Q: The target is a Bacteroidota nucleotidyl transferase of the AbiEii/AbiGii toxin family: MNYRNIVRIKVIANALAEINHHVVFVGGAVVDLYCDDPARSESRPTDDIDVVVEIINRGAFANLEEKLRSIGFEPDRDSEVICRYKYHDIVVDIMPTKGEILGFTNPWYEEGVSHTEHIHLENQAPIKIFEVAYFLASKIEALKSERHGKDFRWNSDFEDIIYLFDNRTTILPDLLQSEFSVKKYLKQEIGQLVRRPFIDEEITACLDYSNQTKRKQRIFELWLQFLH

The starting minibinder is: MVPLPDEIKKKLKKMLKKIKKDKEARDYIKKKFRKLGVPEEIIDDVFDSIENNSEEETLEHIKKKYGLYIFRLKKAYRDFKRWKKDQ

Here is the predicted structure of the unmutated complex.
């Protein structure tokens, strides 16, 4: 469990309490929240907290920006990322569901905000995360954008995908029970992953030393079972 | 092992140089590898190269003899930097 990410999530969740029902936590900081293996290694460190906010109407983005400022979120004017804010010492990316506003949103955010689950953190009001199929679909889209490079052995989006399959024991039934739209997409994309000529090396590079051959084989078999 | 792009090689050499210069980093990474069950002879061989050879020689040594350990080393160094920041 990555306790530093949990503390930062709690701080941001409390700051956004007034709009909490519209807020979904996403990205690398939440990958550990999907995982159930108590012996799992710690998830990768992250520099920022990523949040999606459901935009109810076309004028809502300006209202969101004003609300964020009134709460104490300061836009990071020096950042290349236009959705990036600072709340105290925490870097937060706050993204609307509609990509047209910012030009770089994930296509699974809009459908995903209707497919969320509540996570109960110790001494905290519940937070929302996507159902795991939508989290995975959004990560695969990020991977395909090559925002963290073309080499999967050195790509944090692929690392998070492998961490999820390695450490969530219910991943296969969860994906099989997902909505048709996201399940169809995932079968297409995982089908492409299994056909990569060097996929065994790419998976293995994301695993630590412990039992890596068995864990790599288990992940590959999960993918094959999902595809059949 | 699939060949490394030149940009990745440059980043890995820079990392190896930092690990060479930082005894605390080396001690942390060795401890982490032992906890993960990495054989001591592998740990010794890798860190002897880091300390005594050029970054290019070390990178080629690890790639040829231990394959993907270069990525495990990267992940362990990343964990050290986070641990150090949290101190």
């Amino acid at each position: 469990m990555n306790y530093r990410n949990i503390v930062r999530i709690k701080v941001i969740a409390n700051a956004l309490a007034e709009i909490n029902h519209h807020v979904v936590f996403v990205g690398g900081a939440v990958v550990d929240l999907y995982c159930d293996d108590p012996a799992r290694s710690e998830s990768r460190p992250t520099d920022d907290i990523d949040v999606v906010v459901e935009i109810i109407n076309r004028g809502a983005f300006a209202n969101l920006e004003e609300k964020l400022r009134s709460i104490g979120f300061e836009p990071d004017r020096d950042s290349e990322v236009i959705c990036r804010y600072k709340y105290h010492d925490i870097v937060v990316d706050i993204m609307p569901t509609k990509g047209e506003i910012l030009g770089f949103t994930n296509p699974w955010y809009e459908e995903g905000v209707s497919h969320t689950e509540h996570i109960h953190l110790e001494n905290q009001a519940p937070i929302k995360i996507f159902e795991v199929a939508y989290f995975l679909a959004s990560k695969i889209e990020a991977l395909k954008s090559e925002r963290h490079g073309k080499d999967f052995r050195w790509n944090s989006d692929f690392e998070d995908i492998i961490y999820l399959f390695d450490n969530r024991t219910t991943i296969l039934p969860d994906l099989l029970q997902s909505e048709f739209s996201v399940k169809k997409y995932l079968k297409q994309e995982i089908g492409q992953l299994v056909r990569r000529p060097f996929i065994d090396e790419e998976i293995t590079a994301c695993l630590d030393y412990s039992n890596q051959t068995k864990r790599k084989q288990r992940i590959f078999e999960l993918w094959l079972q999902f595809l059949h | 092992m699939v060949p490394l792009p030149d940009e990745i090689k440059k980043k890995l050499k820079k990392m190896l140089k930092k690990i060479k210069k930082d005894k605390e980093a080396r001690d942390y990474i060795k401890k982490k590898f032992r906890k993960l069950g990495v054989p001591e002879e592998i740990i010794d061989d890798v860190f002897d190269s880091i300390e005594n050879n050029s970054e290019e020689e070390t990178l080629e040594h690890i790639k040829k003899k231990y394959g993907l350990y270069i990525f495990r080393l990267k992940k362990a160094y990343r964990d050290f930097k986070r641990w150090k920041k949290d101190q």

All structures and binding effects here are computed predictions, not measurements.

Binder loop residue V2 touches target R153, F198 and E201. What affinity change is expected from V2->R?

A: An increase, making this the reference, the best design so far. Arginine keeps the backbone hydrogen bonds to target R153 and E201 and adds salt bridges to D151, E201 and E202, which probably outweigh nearby positive charges.

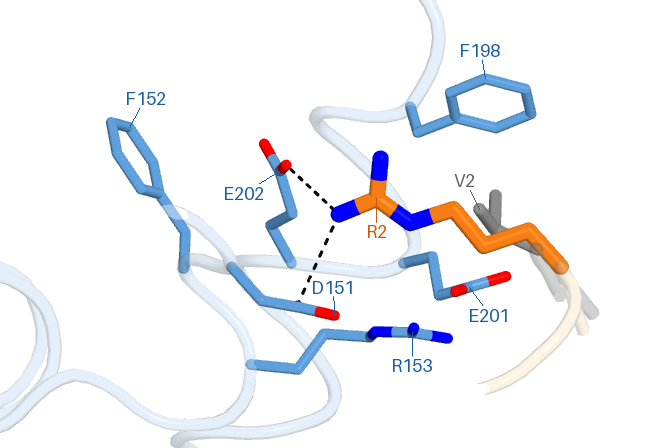
V2->R (old side chain gray, new orange) with target D151, F152, R153, F198, E201 and E202 (blue). In every panel, a dashed line is a polar contact in that particular model; the text follows the consensus of the predictions, so the two can differ.

Q: In binder helix 5, R78 rests against target P45 and salt-bridges E159. Tell me what R78->W does to affinity.

A: It lowers predicted affinity sharply, so the reference stands. Tryptophan only grazes target P45, and the lost salt bridge is the likely cost.

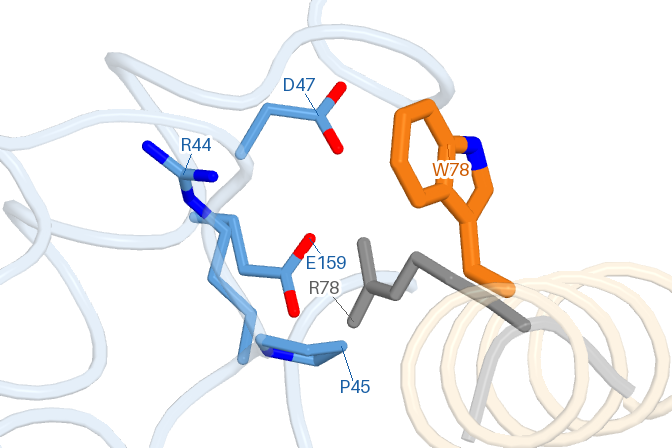
R78->W with target R44, P45, D47 and E159.

Q: Binder L12, in helix 1, touches target W154, while loop residue G37 brushes target Y209. True or false: L12->M/G37->S would boost affinity.

A: False; predicted affinity stays level, and neither mutation is kept. Each new residue makes much the same contact as the old.

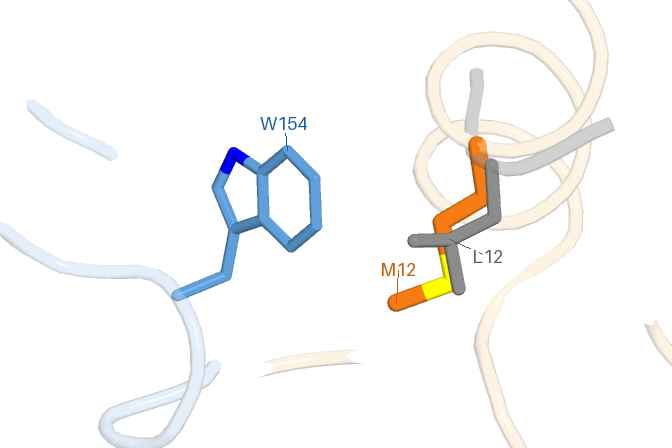
L12->M with target W154.

Q: Returning to binder R78, the partner of target P45 and E159, does R78->L strengthen binding?

A: No, predicted binding is far weaker, and arginine stays. The complex cannot be modelled reliably, but leucine, like tryptophan, lacks the charge that target E159 seems to require.

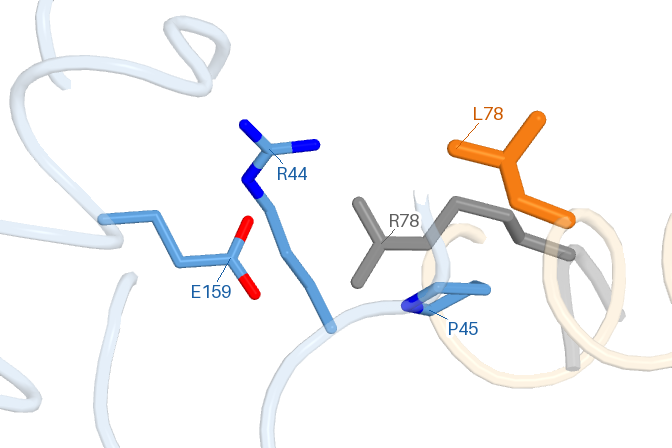
R78->L with target R44, P45 and E159.

Q: The binder's first residue, M1, lies against target E201. I need a design at least as good as the reference. Does M1->W clear that bar?

A: No, it is predicted to fall short and is dropped. Tryptophan still touches target E201, so the contacts don't explain the loss.

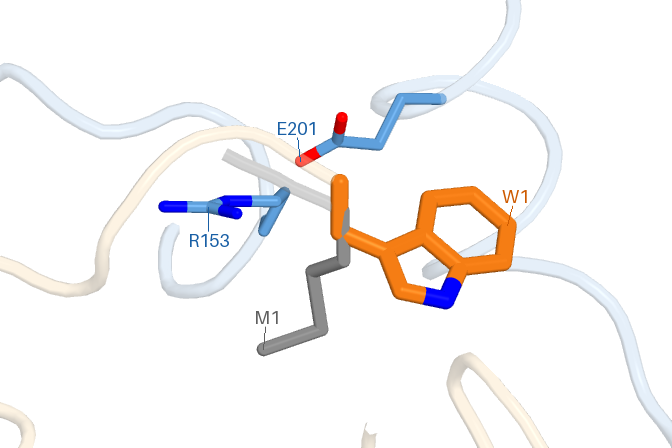
M1->W with target R153 and E201.

Q: K74, in binder helix 5, leans on target W154. What change is expected from K74->R?

A: None to speak of, so lysine stays. Arginine meets the same ring, suggesting either long, positive side chain serves.

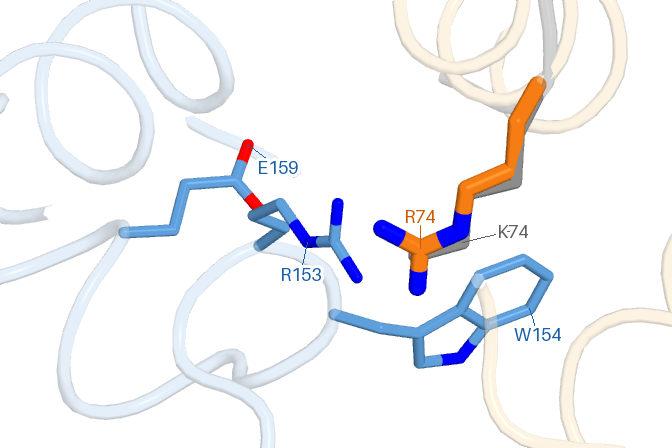
K74->R with target R153, W154 and E159.

Q: Further along, binder R82 touches target P45, hydrogen-bonds to T46's backbone and salt-bridges D47, close to R8. Tell me what R82->A does.

A: It raises predicted affinity and becomes the reference. Alanine retains the contact with target P45, while binder K85 takes over the bridge to target D47. Removing a positive charge near target R8 may help.

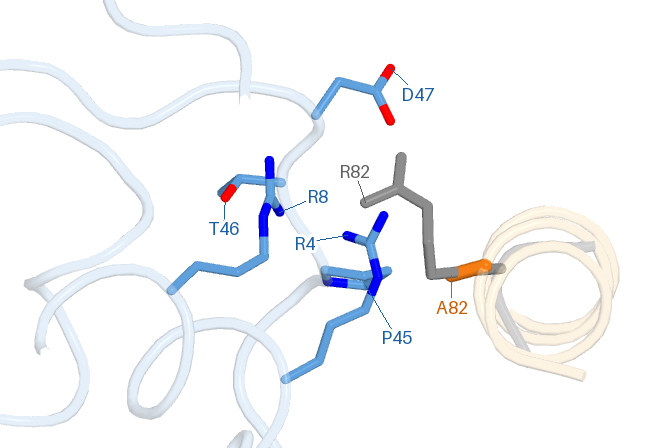
R82->A with target R4, R8, P45, T46 and D47.

Q: True or false: L12->Y, where the binder's leucine meets target W154, would boost affinity.

A: False; predicted affinity goes down, and the reference holds. Tyrosine still reaches target W154, but binder K11 loses that contact and binder R2 loses its bridge to target E201. The larger ring may displace its neighbours.

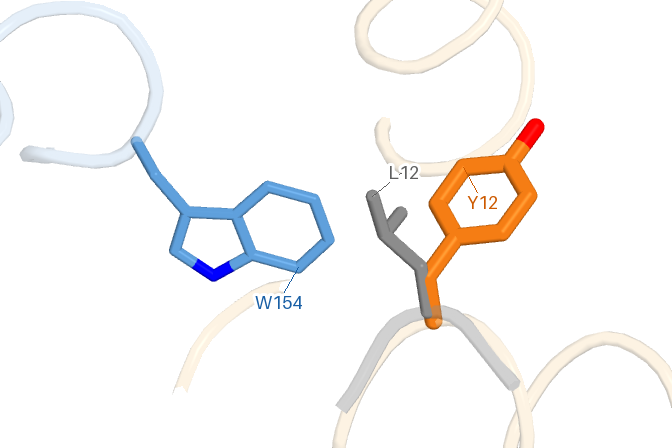
L12->Y with target W154.

Q: In binder helix 2, L36 hydrogen-bonds through its backbone to target S210. Does L36->Q strengthen the hold?

A: Yes, modelled binding strengthens, and this step sets the reference. Glutamine lies against target D208 and hydrogen-bonds to Y209's backbone. Its amide probably suits this loop's polar groups better than leucine does.

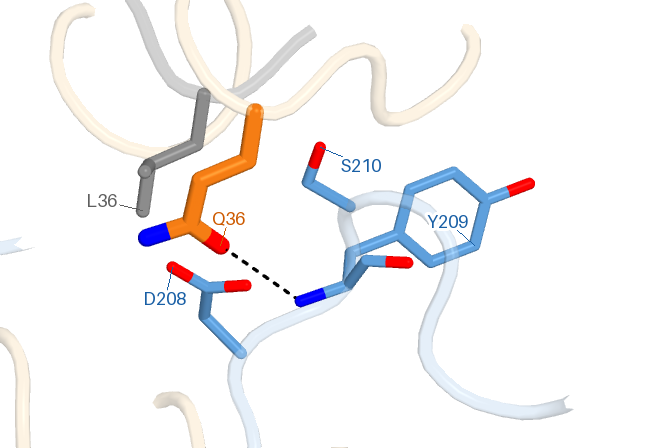
L36->Q with target D208, Y209 and S210.

Q: Q36->F/K85->H replaces that glutamine and the binder's helix 5 lysine, which bridges to target D47 near R4. Does it at least match the reference?

A: No, it falls short in the prediction, and neither mutation is kept. Phenylalanine has only a backbone hydrogen bond to target S210, and histidine skims target R4 without bridging D47. Either lost polar interaction could be responsible.

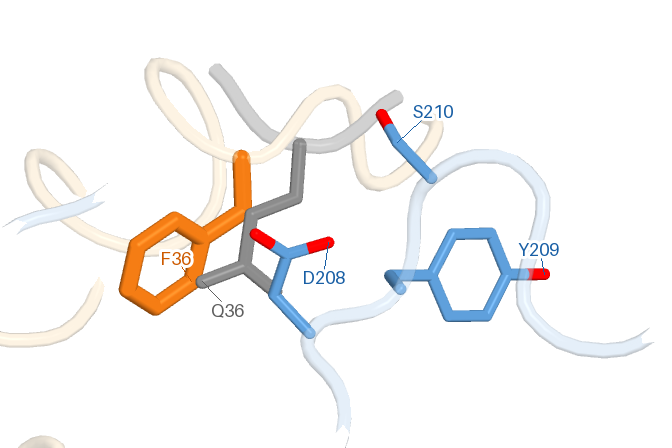
Q36->F with target D208, Y209 and S210.

Q: F71, in binder helix 5, nestles among target R153, W154 and A205. What is the expected change for F71->W?

A: A decrease, so phenylalanine stays. Tryptophan touches the same residues, but binder R2 loses its bridge to target E201, and binder R72 loses contacts with target L207 and D208. The site may be too snug for it.

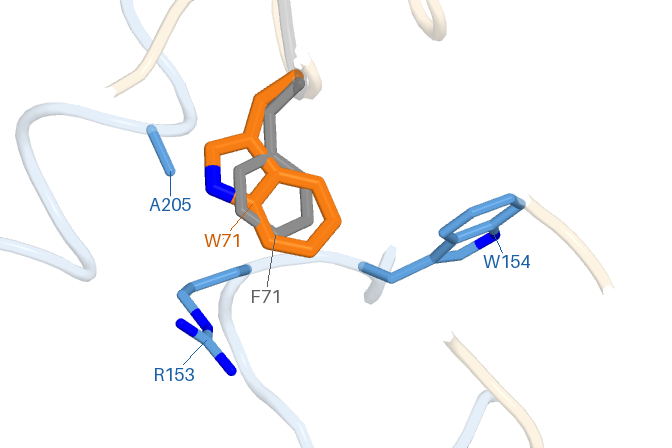
F71->W with target R153, W154 and A205.

Q: Binder L12 touches target W154; binder R72, in helix 5, touches target D208 and Y209 and hydrogen-bonds to L207's backbone. Tell me what L12->A/R72->F does.

A: It raises predicted affinity, and both mutations enter the reference. Alanine still meets target W154, phenylalanine lies along target L207, D208 and Y209, and binder K75 picks up the bond to target L207. An aromatic ring may suit that loop, but neither mutation can be credited alone.

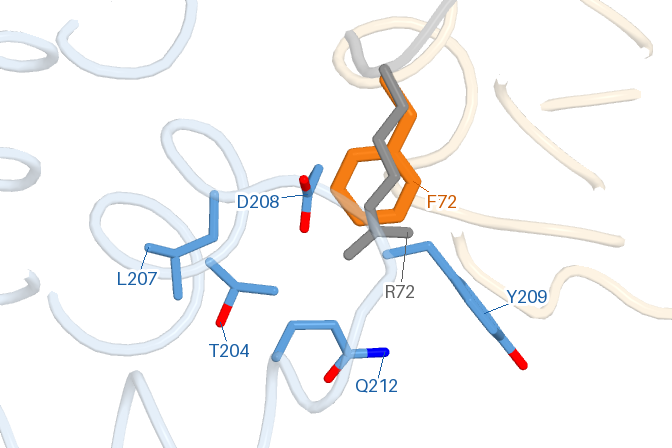
R72->F with target T204, L207, D208, Y209 and Q212.

Q: True or false: M1->A, shortening the binder residue that rests on target E201, would boost affinity.

A: False; computed affinity stays level, and methionine remains. Alanine hardly reaches target E201, suggesting that contact contributes little.

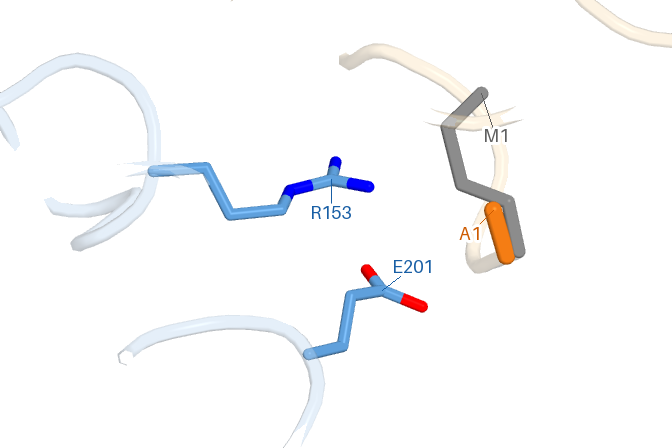
M1->A with target R153 and E201.

Q: Binder R2 bridges to target E201 and E202 and touches R153 and F198; binder F71 meets target R153, W154 and A205. Does R2->I/F71->E strengthen binding?

A: No, predicted binding gets far weaker, and both are dropped. Isoleucine still touches target R153 and F198 but forms no salt bridges. Glutamate touches target W154 and A205, hydrogen-bonding to the former, but loses R153. Both the missing bridges and a charge replacing the ring plausibly hurt; this step cannot separate them.

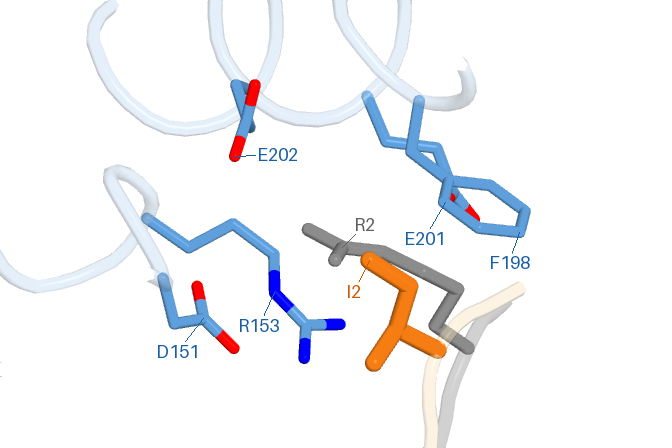
R2->I with target D151, R153, F198, E201 and E202.

Q: Near the end of binder helix 5, D86 salt-bridges target R4. Is D86->S at least as good as the reference?

A: Yes, it is a predicted match, though not adopted. Serine still touches target R4. That bridge and the one from binder K85 to target D47 both disappear, so they seem dispensable.

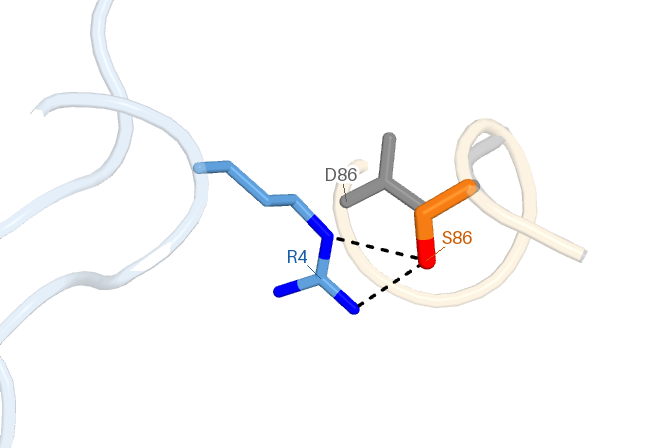
D86->S with target R4.

Q: Binder A82 now touches target R4 and P45. What change is expected from A82->Y?

A: Essentially none, so alanine stays. Tyrosine also reaches target T46 and D47; there is apparently room for bulk but little reward.

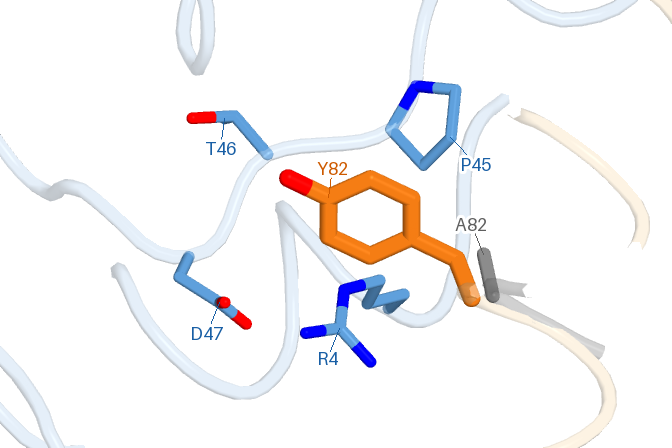
A82->Y with target R4, P45, T46 and D47.

Q: Tell me what A82->S does at that same spot beside target R4 and P45.

A: It leaves predicted affinity about the same, and the reference stands. Serine keeps only target P45. With alanine, tyrosine and serine all comparable, the earlier gain probably came from removing arginine.

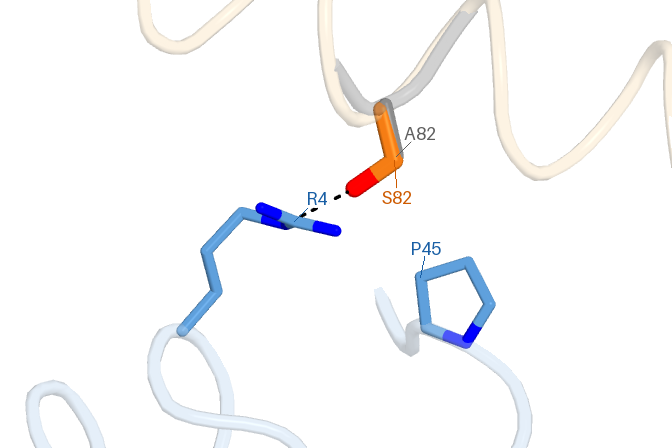
A82->S with target R4 and P45.

Q: K75, in binder helix 5, hydrogen-bonds to the backbone of target A205 and L207. True or false: K75->Q would boost affinity.

A: False; modelled affinity holds level, and lysine stays. Glutamine makes the same bonds, so hydrogen bonding seems to matter more here than charge.

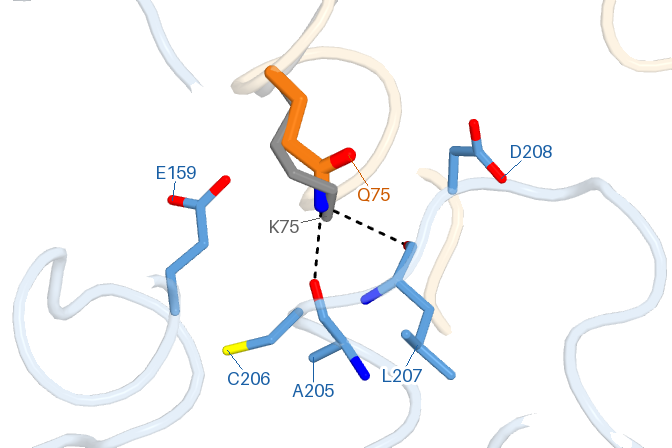
K75->Q with target E159, A205, C206, L207 and D208.

Q: Which design ranks best overall?

A: The V2->R/L12->A/L36->Q/R72->F/R82->A variant, predicted to bind far better than the start, with a confidently modelled interface: MRPLPDEIKKKAKKMLKKIKKDKEARDYIKKKFRKQGVPEEIIDDVFDSIENNSEEETLEHIKKKYGLYIFFLKKAYRDFKAWKKDQ

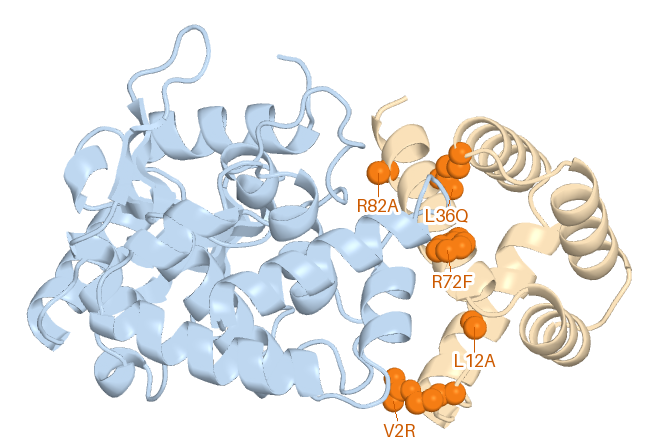
The final complex, target pale blue and binder pale orange, with side chains that differ from the start as orange spheres.

Q: What does this target want from a binder?

A: The predictions favor arginines facing its acidic residues: binder R2 at target E201 and E202, and binder R78 at target E159. They favor phenylalanine at binder position 71, against target R153, W154 and A205. Along the target's L207 to Y209 loop, they favor glutamine at binder position 36 and accept lysine or glutamine as a hydrogen-bond donor at 75. Binder F72 and A12 are supported only as a pair.

On the binder, they argue against hydrophobic replacements at 78, arginine at 82, tryptophan at 1 or 71, tyrosine at 12, and the combinations Q36->F/K85->H and especially R2->I/F71->E. Position 86 tolerates serine, and 82 does about equally well with small or large uncharged side chains.